The target is a LYR motif containing domain-containing protein from Mesangiospermae: MRGGLIWATADDLAKNRGRVLSLYRQILRSLNSPALPFSLAVRLQKKAEVRAMFMLGSEEQSLHNIQDLIDAAEYSLSVLRKGEIP

The starting binder is a nanobody, numbered sequentially along its chain: QVQLQESGGGLVQPGSSLRLSCAASGFAFRVRAMHWVRQAPGKGPEWVSSISAVGGVTNYATSVKGRFSISRDNPSKTLYLQMNSLRPEDSAVYYCAREKNLGFLSSPSYLGYRGQGTQVTVSS

A model of the two together, with the target as the first chain:
């Protein structure tokens, strides 16, 4: 009898890891856009921050916390692509 | 589900100190920038302080700089605000808050979640 998602964790984590890596690459690429109001020094600083945050985020084991990270990264990417930087 | 629970408020005299805590759950706390915001009766929300996820970079509103200190403990998923030399104008409900984005983009305009708040009253 299946009382829930007994074996979902490893496969779901692998799928989410692929999605997280794709978001990581897209965010780093978007930080290079000349449409953003960033100097070169600011771009380099933000890329370093992104690398550090995704490094820490890659240690997440909770599917809920990984989905929250994905949501935050997607929001961040949408802000970068729209150029709506305060 | 994202939860933020503030505590540590109270009624104190001017010049006193208080330490506020914010217990976080339901998200990857250690990769999110966190903020304190306060709201006095009849006033709009006022940003107080922020702390980065990874670098320990802190920022303060001019009105509290030198008196307040923000900190975090990532293993316990707890945010702190040490408030020293409290003044009557510091009286407010204090909220911890989390940005919608990852913390490499930061602005009070990105705040998406806050807790229920803890009341701080400074009066003689």
């Amino acid at each position: 009898m299946r009382g829930g998602l007994i074996w979902a964790t490893a496969d779901d984590l692998a799928k989410n890891r692929g999605r997280v890596l794709s978001l990581y690459r897209q965010i780093l690429r978007s930080l290079n856009s000349p449409a953003l109001p960033f100097s070169l020094a600011v771009r380099l600083q933000k890329k370093a921050e992104v690398r550090a945050m995704f490094m820490l985020g890659s240690e997440e084991q909770s599917l809920h916390n990984i989905q929250d990270l994905i949501d935050a990264a997607e929001y961040s990417l949408s802000v970068l692509r729209k150029g709506e930087i305060p | 589900q994202v939860q933020l629970q503030e505590s540590g408020g109270g009624l104190v005299q001017p010049g006193s100190s208080l330490r506020l805590s914010c217990a976080a759950s339901g998200f990857a706390f250690r990769v999110r920038a966190m903020h304190w915001v306060r709201q006095a009766p009849g006033k709009g929300p006022e940003w107080v302080s922020s702390i980065s996820a990874v670098g320990g970079v802190t920022n303060y509103a001019t009105s509290v700089k030198g008196r307040f200190s923000i900190s975090r403990d990532n293993p316990s998923k707890t945010l702190y605000l040490q408030m020293n030399s409290l003044r009557p104008e510091d009286s407010a409900v204090y909220y911890c808050a989390r940005e919608k984005n990852l913390g490499f983009l930061s602005s009070p305009s990105y705040l998406g979640y806050r807790g229920q708040g803890t009341q701080v009253t400074v009066s003689s």

All structures and binding outcomes here are computed predictions, not measurements.

The first mutant is R98K+L102D+F104Y, all in CDR3. R98 forms a salt bridge with target D68, L102 sits against target F54, A72 and A73, and F104 lies among target I27, V50, M53, S76 and L80. The result is a large predicted loss, with no reliable binding pose. A charge and a hydroxyl probably suit this greasy surface poorly, though the edits cannot be judged separately.

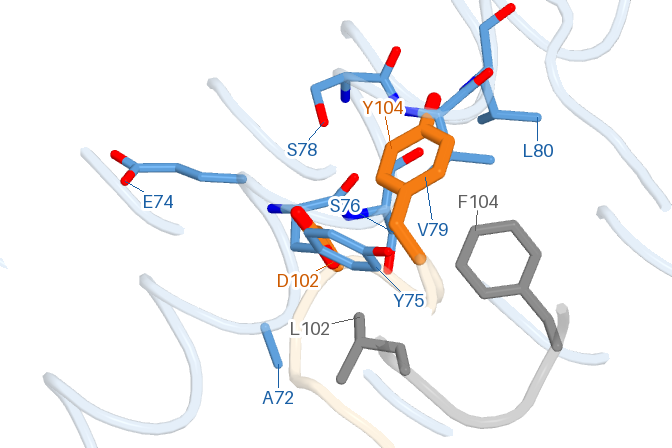
F104Y and L102D are overlaid on the starting pose near target A72, S76 and L80, with old side chains gray, new ones orange and target residues blue. Only one of the repeated predictions is pictured each time, with dashes for its possible hydrogen bonds; the text counts only contacts that most of the models share.

Next comes R30L+L102F+S107N+S109A. In CDR1, R30 pairs with target E59, while in CDR3, L102 fills its hydrophobic site, S107 touches target P86 and S109 grazes it. The combination is predicted to be very damaging. No convincing complex emerges, so the cause stays open.

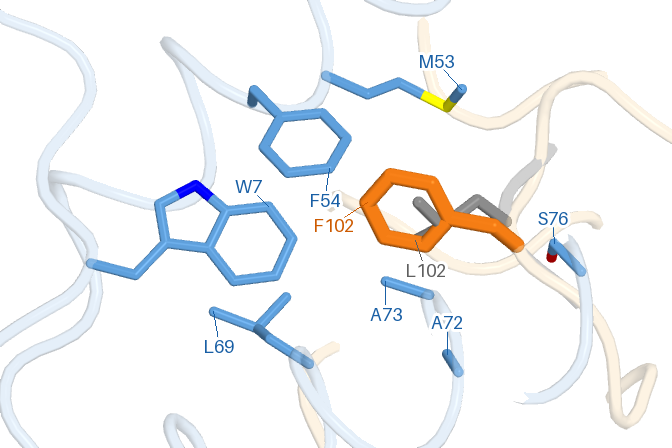
L102F is shown among target M53, F54, A72 and A73.

N101H+L102I+G103Y rewrites L102 and its neighbors. N101 rests on target Y75 and S76, and G103 skims target E49 and M53. This is a predicted loss. I102 keeps the leucine's contacts, and both new rings reach target P86, but binder F104 loses target I27 and V50. The added bulk may nudge F104 out of place.

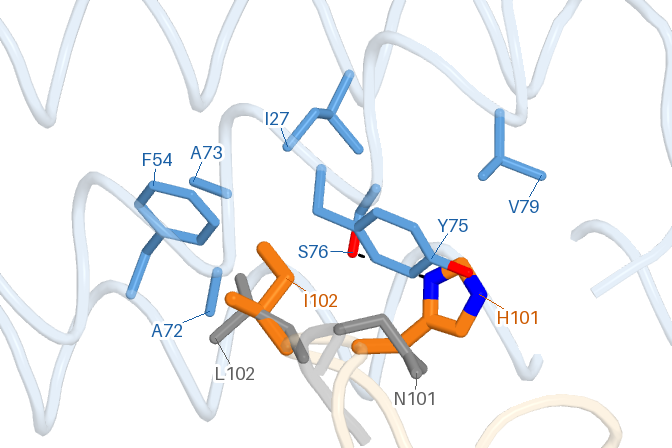
L102I and N101H appear with target F54, A72, Y75 and S76.

In A28K+L102F+G103Y+F104W, the CDR1 alanine that touches target E60 changes along with the CDR3 stretch lying over target V50, M53 and F54. A large predicted loss follows, and the binder has no dependable placement. Three consecutive enlarged side chains may be more than the target's helices can accommodate.

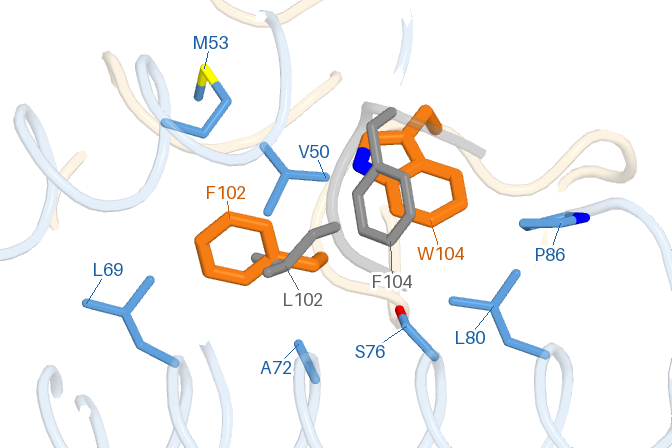
F104W and L102F are drawn beside target V50, M53, A72 and L80.

N101G+S106P+G112A stays within CDR3. N101 leans on target Y75 and S76, whereas S106 and G112 have no lasting contact. The mutant is predicted to be advantageous and becomes the current lead. G101 only brushes the target, but P106 meets target I85 and P86, binder F104 gains target L31, and binder L105 gains target F38 and I85. Glycine permits unusual backbone angles and proline restricts them, so together the edits may favor a better-fitting loop.

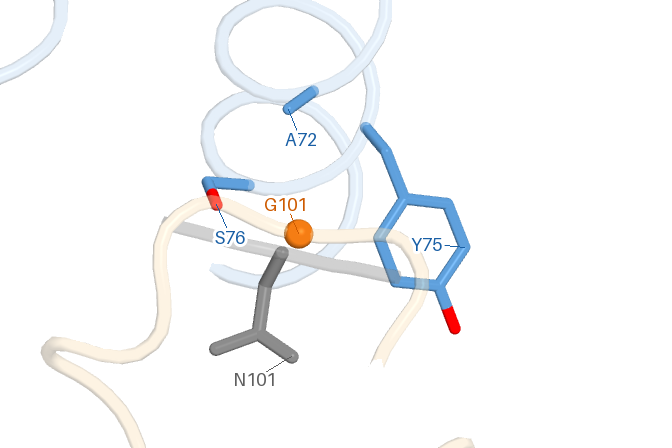
N101G is shown next to target A72, Y75 and S76.

V31F+V54N+G103H puts an edit in each CDR. V31 contacts target M53, L56 and L69, V54 contacts target A52 and L56, and G103 lightly touches target E49, M53 and S76. The predicted loss is large. H103 picks up target M53, but F31 loses it and N54 has no stable partner. The compact valines may fit these hydrophobic spots better than a ring or an amide.

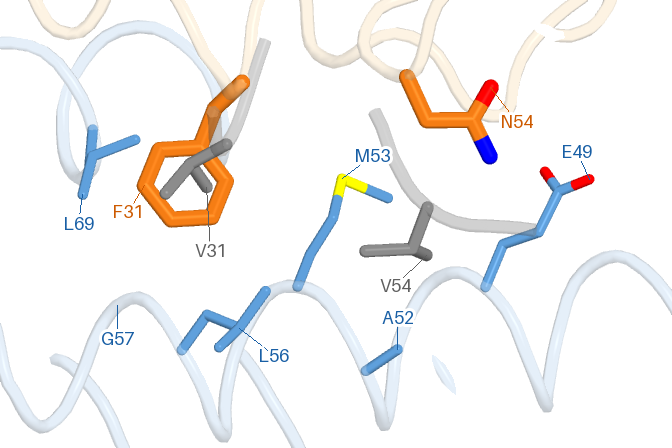
V31F and V54N appear with target A52, M53, L56 and L69.

R32S+S52E+L102G replaces the CDR1 arginine paired with target D68, a CDR2 serine near target E49, and the leucine against target F54. It is predicted to be severely damaging, leaving no trustworthy pose. Plausibly, removing a salt bridge and a hydrophobic anchor while bringing two acids together is too much to absorb.

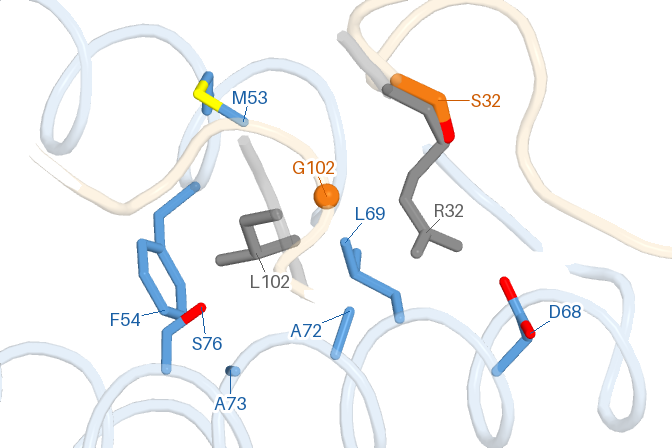
L102G and R32S are drawn with target F54, D68, A72 and A73.

V31I+G101A+L102V+S109N makes small changes to side-chain size. V31 touches target M53, L56 and L69, L102 touches target F54, A72 and A73, and G101 and S109 lie by target Y75. Together they give a large predicted loss. A101 rests on target Y75, but I31 loses target M53, V102 trades target F54 for M53, and binder F104 loses target L31 and S76. Valine may be too short to reach as deeply as leucine.

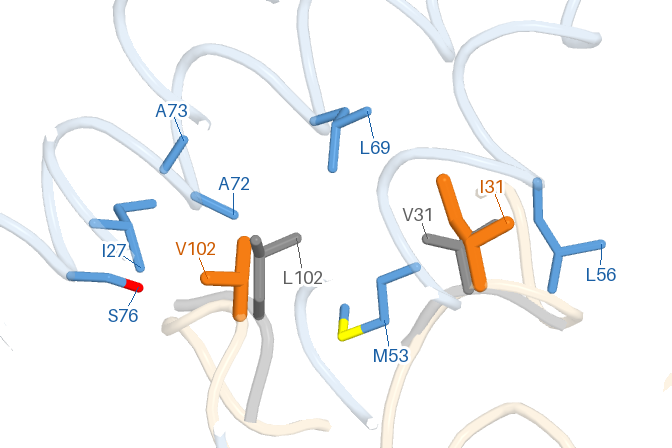
L102V and V31I are shown among target M53, L56, L69 and A73.

K100R alters a CDR3 lysine that lies against target Y75. The edit is predicted to be tolerated, with no real gain, and the current lead stays. Arginine keeps the same contact, probably because either long, positive side chain can lie along the ring.

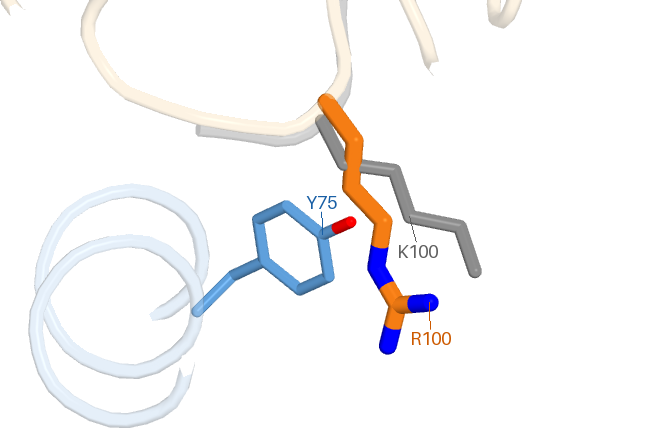
K100R appears beside target Y75.

F27H+R30A+L102F+L105Y spans CDR1 and CDR3. F27 grazes target N65 and D68, R30 pairs with target E59, L102 occupies its usual site, and L105 contacts target F38, V79, L80 and I85. The set is predicted to be highly damaging. F102 actually touches more of the target, including I27 and M53, but the E59 salt bridge disappears, Y105 loses target V79 and L80, and binder P106 loses target I85 and P86. The larger rings may fit only at the expense of the rest of the loop.

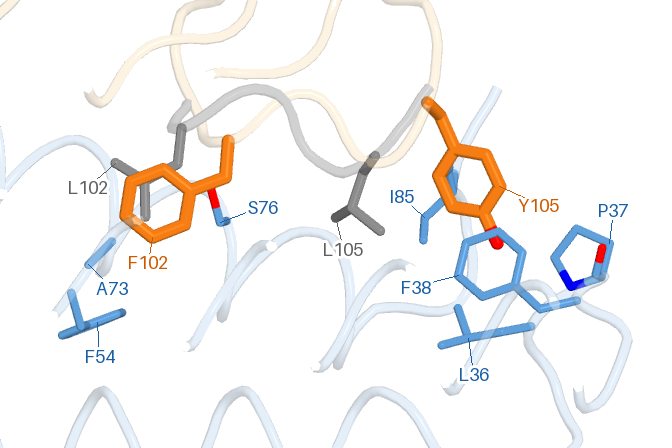
L102F and L105Y are drawn with target P37, F38, F54 and I85.

V31I now appears alone, at the valine facing target M53, L56 and L69. Predicted binding is essentially unchanged, and the edit is not kept. Isoleucine holds the same partners, suggesting that the earlier loss involving V31I depended on its companion edits.

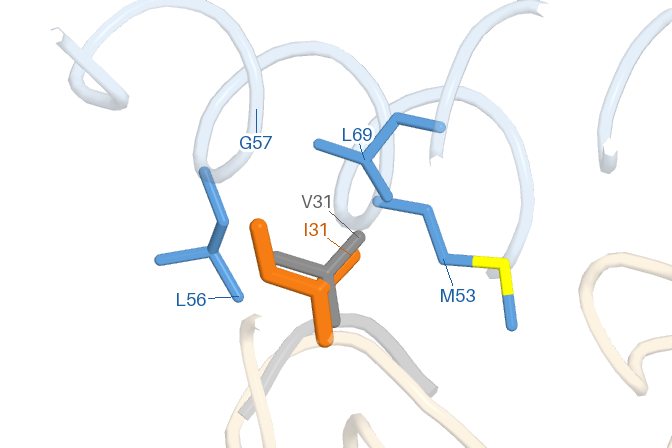
V31I is shown against target M53, L56 and L69.

In A28F+R30G+G56S+K100R, A28 only skims target E60, N65 and L69, R30 pairs with target E59, G56 in CDR2 has no regular contact, and K100 lies on target Y75. This brings a predicted gain, and all four edits enter the current lead. F28 spreads over target L56, G57, E60, N65 and D68, with a backbone hydrogen bond to D68. G30 gives up the salt bridge, S56 brushes target E49, and R100 stays on Y75. The new ring is an appealing explanation, but it is never tested alone.

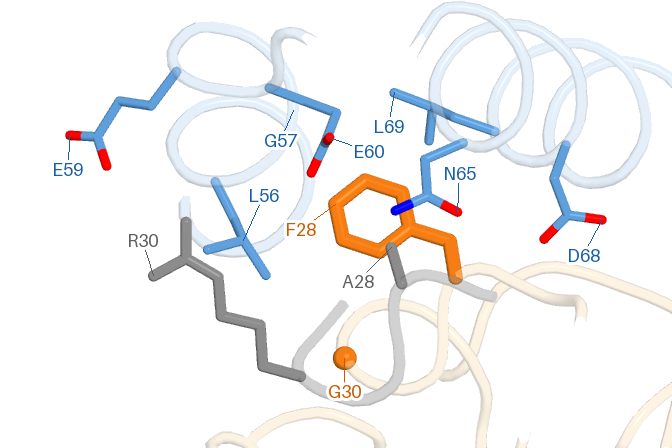
A28F and R30G appear with target L56, E59, E60, N65 and D68.

S52T adds a methyl group to the CDR2 serine at the edge of target E49. It is predicted to be neutral and is left behind. Threonine makes equally faint contact, so the methyl seems to add little.

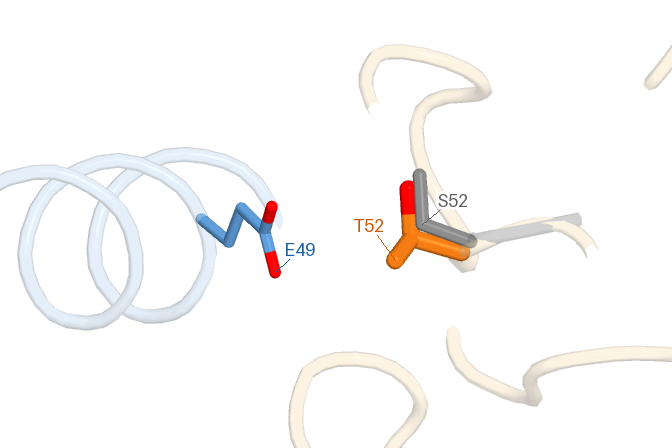
S52T is drawn near target E49.

R32L+G103A+S107R changes the arginine that pairs with target D68 and rests on A72, plus CDR3 residues that graze target E49, M53 and P86. A large predicted loss results, without a credible pose. Both mutants that remove R32 fare this way, which points to its salt bridge without isolating it.

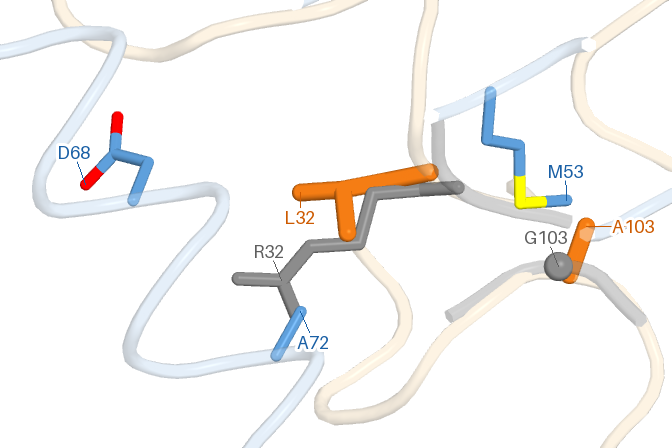
R32L and G103A are shown with target M53, D68 and A72.

E99D shortens a CDR3 residue that has no sustained contact with the target. The edit is predicted to be damaging. D99 makes no steady contact either, yet binder R98 gains a salt bridge to target D68 while binder F28 loses its hold on target E60 and D68. E99 may help position the loops from behind the interface.

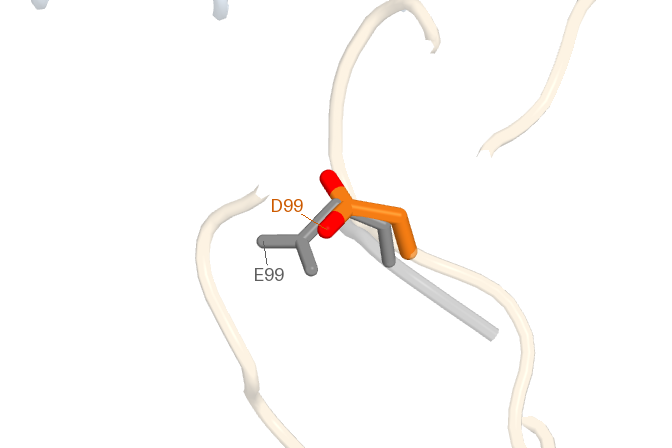
E99D is shown with no target residue close enough to draw.

F27R+R100L+L102V replaces a phenylalanine brushing target H64, N65 and D68, the arginine on target Y75, and the leucine against target M53, F54, A72 and A73. The predicted loss is large, and no reliable pose is found. A short valine at 102 is again a suspect, although either other edit could contribute.

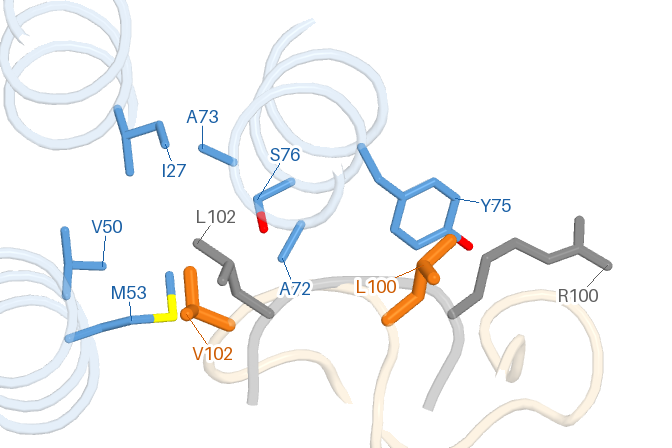
L102V and R100L appear among target M53, A72, A73 and Y75.

L111I moves a branch point in a CDR3 side chain with no persistent target contact. It yields a predicted gain and joins the current lead. I111 also stays off the target, while binder G26 gains a backbone hydrogen bond to target H64, binder V54 meets target E49, and binder L102 settles against target S76. Binder F104 and L105 lose target L31 and L80, respectively. The effect looks indirect, and the contacts do not clearly explain it.

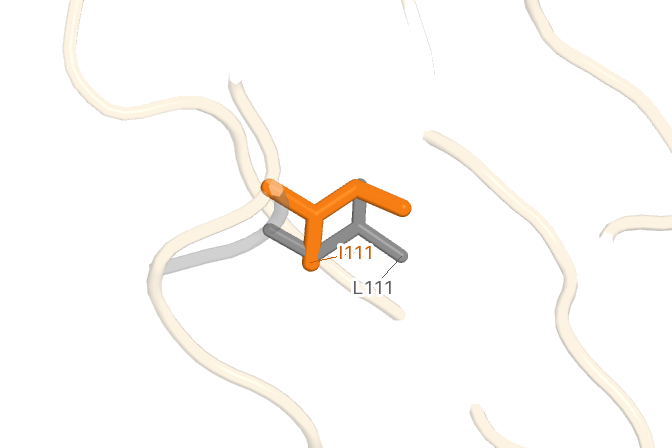
L111I is shown with no target residue within drawing range.

That mutant is the best overall, a large predicted gain over the start, and carries A28F+R30G+G56S+K100R+N101G+S106P+L111I+G112A: QVQLQESGGGLVQPGSSLRLSCAASGFFFGVRAMHWVRQAPGKGPEWVSSISAVGSVTNYATSVKGRFSISRDNPSKTLYLQMNSLRPEDSAVYYCARERGLGFLPSPSYIAYRGQGTQVTVSS

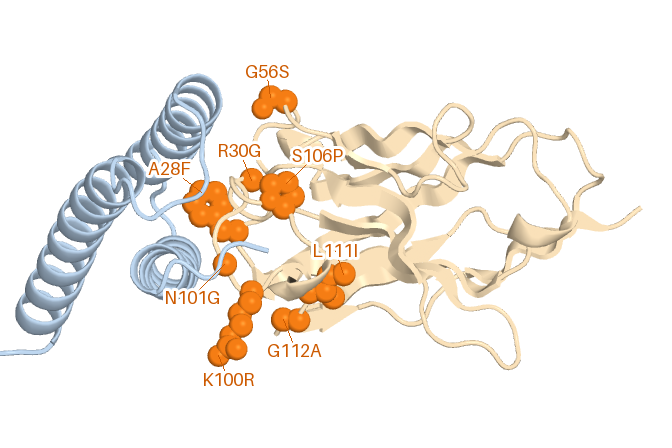
The final complex has the target in pale blue and the binder in pale orange, with side chains that differ from the start as orange spheres.

Against this target, the predictions favor a hydrophobic CDR3: leucine at 102 against target M53, F54, A72 and A73, phenylalanine at 104 among target I27, V50, M53 and L80, and leucine at 105 by target F38. Backbone hydrogen bonds from 102 and 104 to target S76 and K46 support that fit. Lysine or arginine at 100 suits target Y75, and binder Y110 covers target V79 and P86.

In CDR1, they favor phenylalanine at 28 near target L56 and N65, valine or isoleucine at 31 against target M53 and L69, and arginine at 32 to pair with target D68. The salt bridge to target E59 can be given up in the right company. Loop shape appears to matter too, with binder G101, P106 and A112 favored as a set, and E99 and I111 individually.

The predictions argue against crowding binder positions 102 to 105 with larger rings, removing R32 or shortening E99. Every mutant that replaces L102 or G103 is a predicted loss, although always alongside other edits, so the cautious choice is to keep that leucine and glycine and tune the residues around them.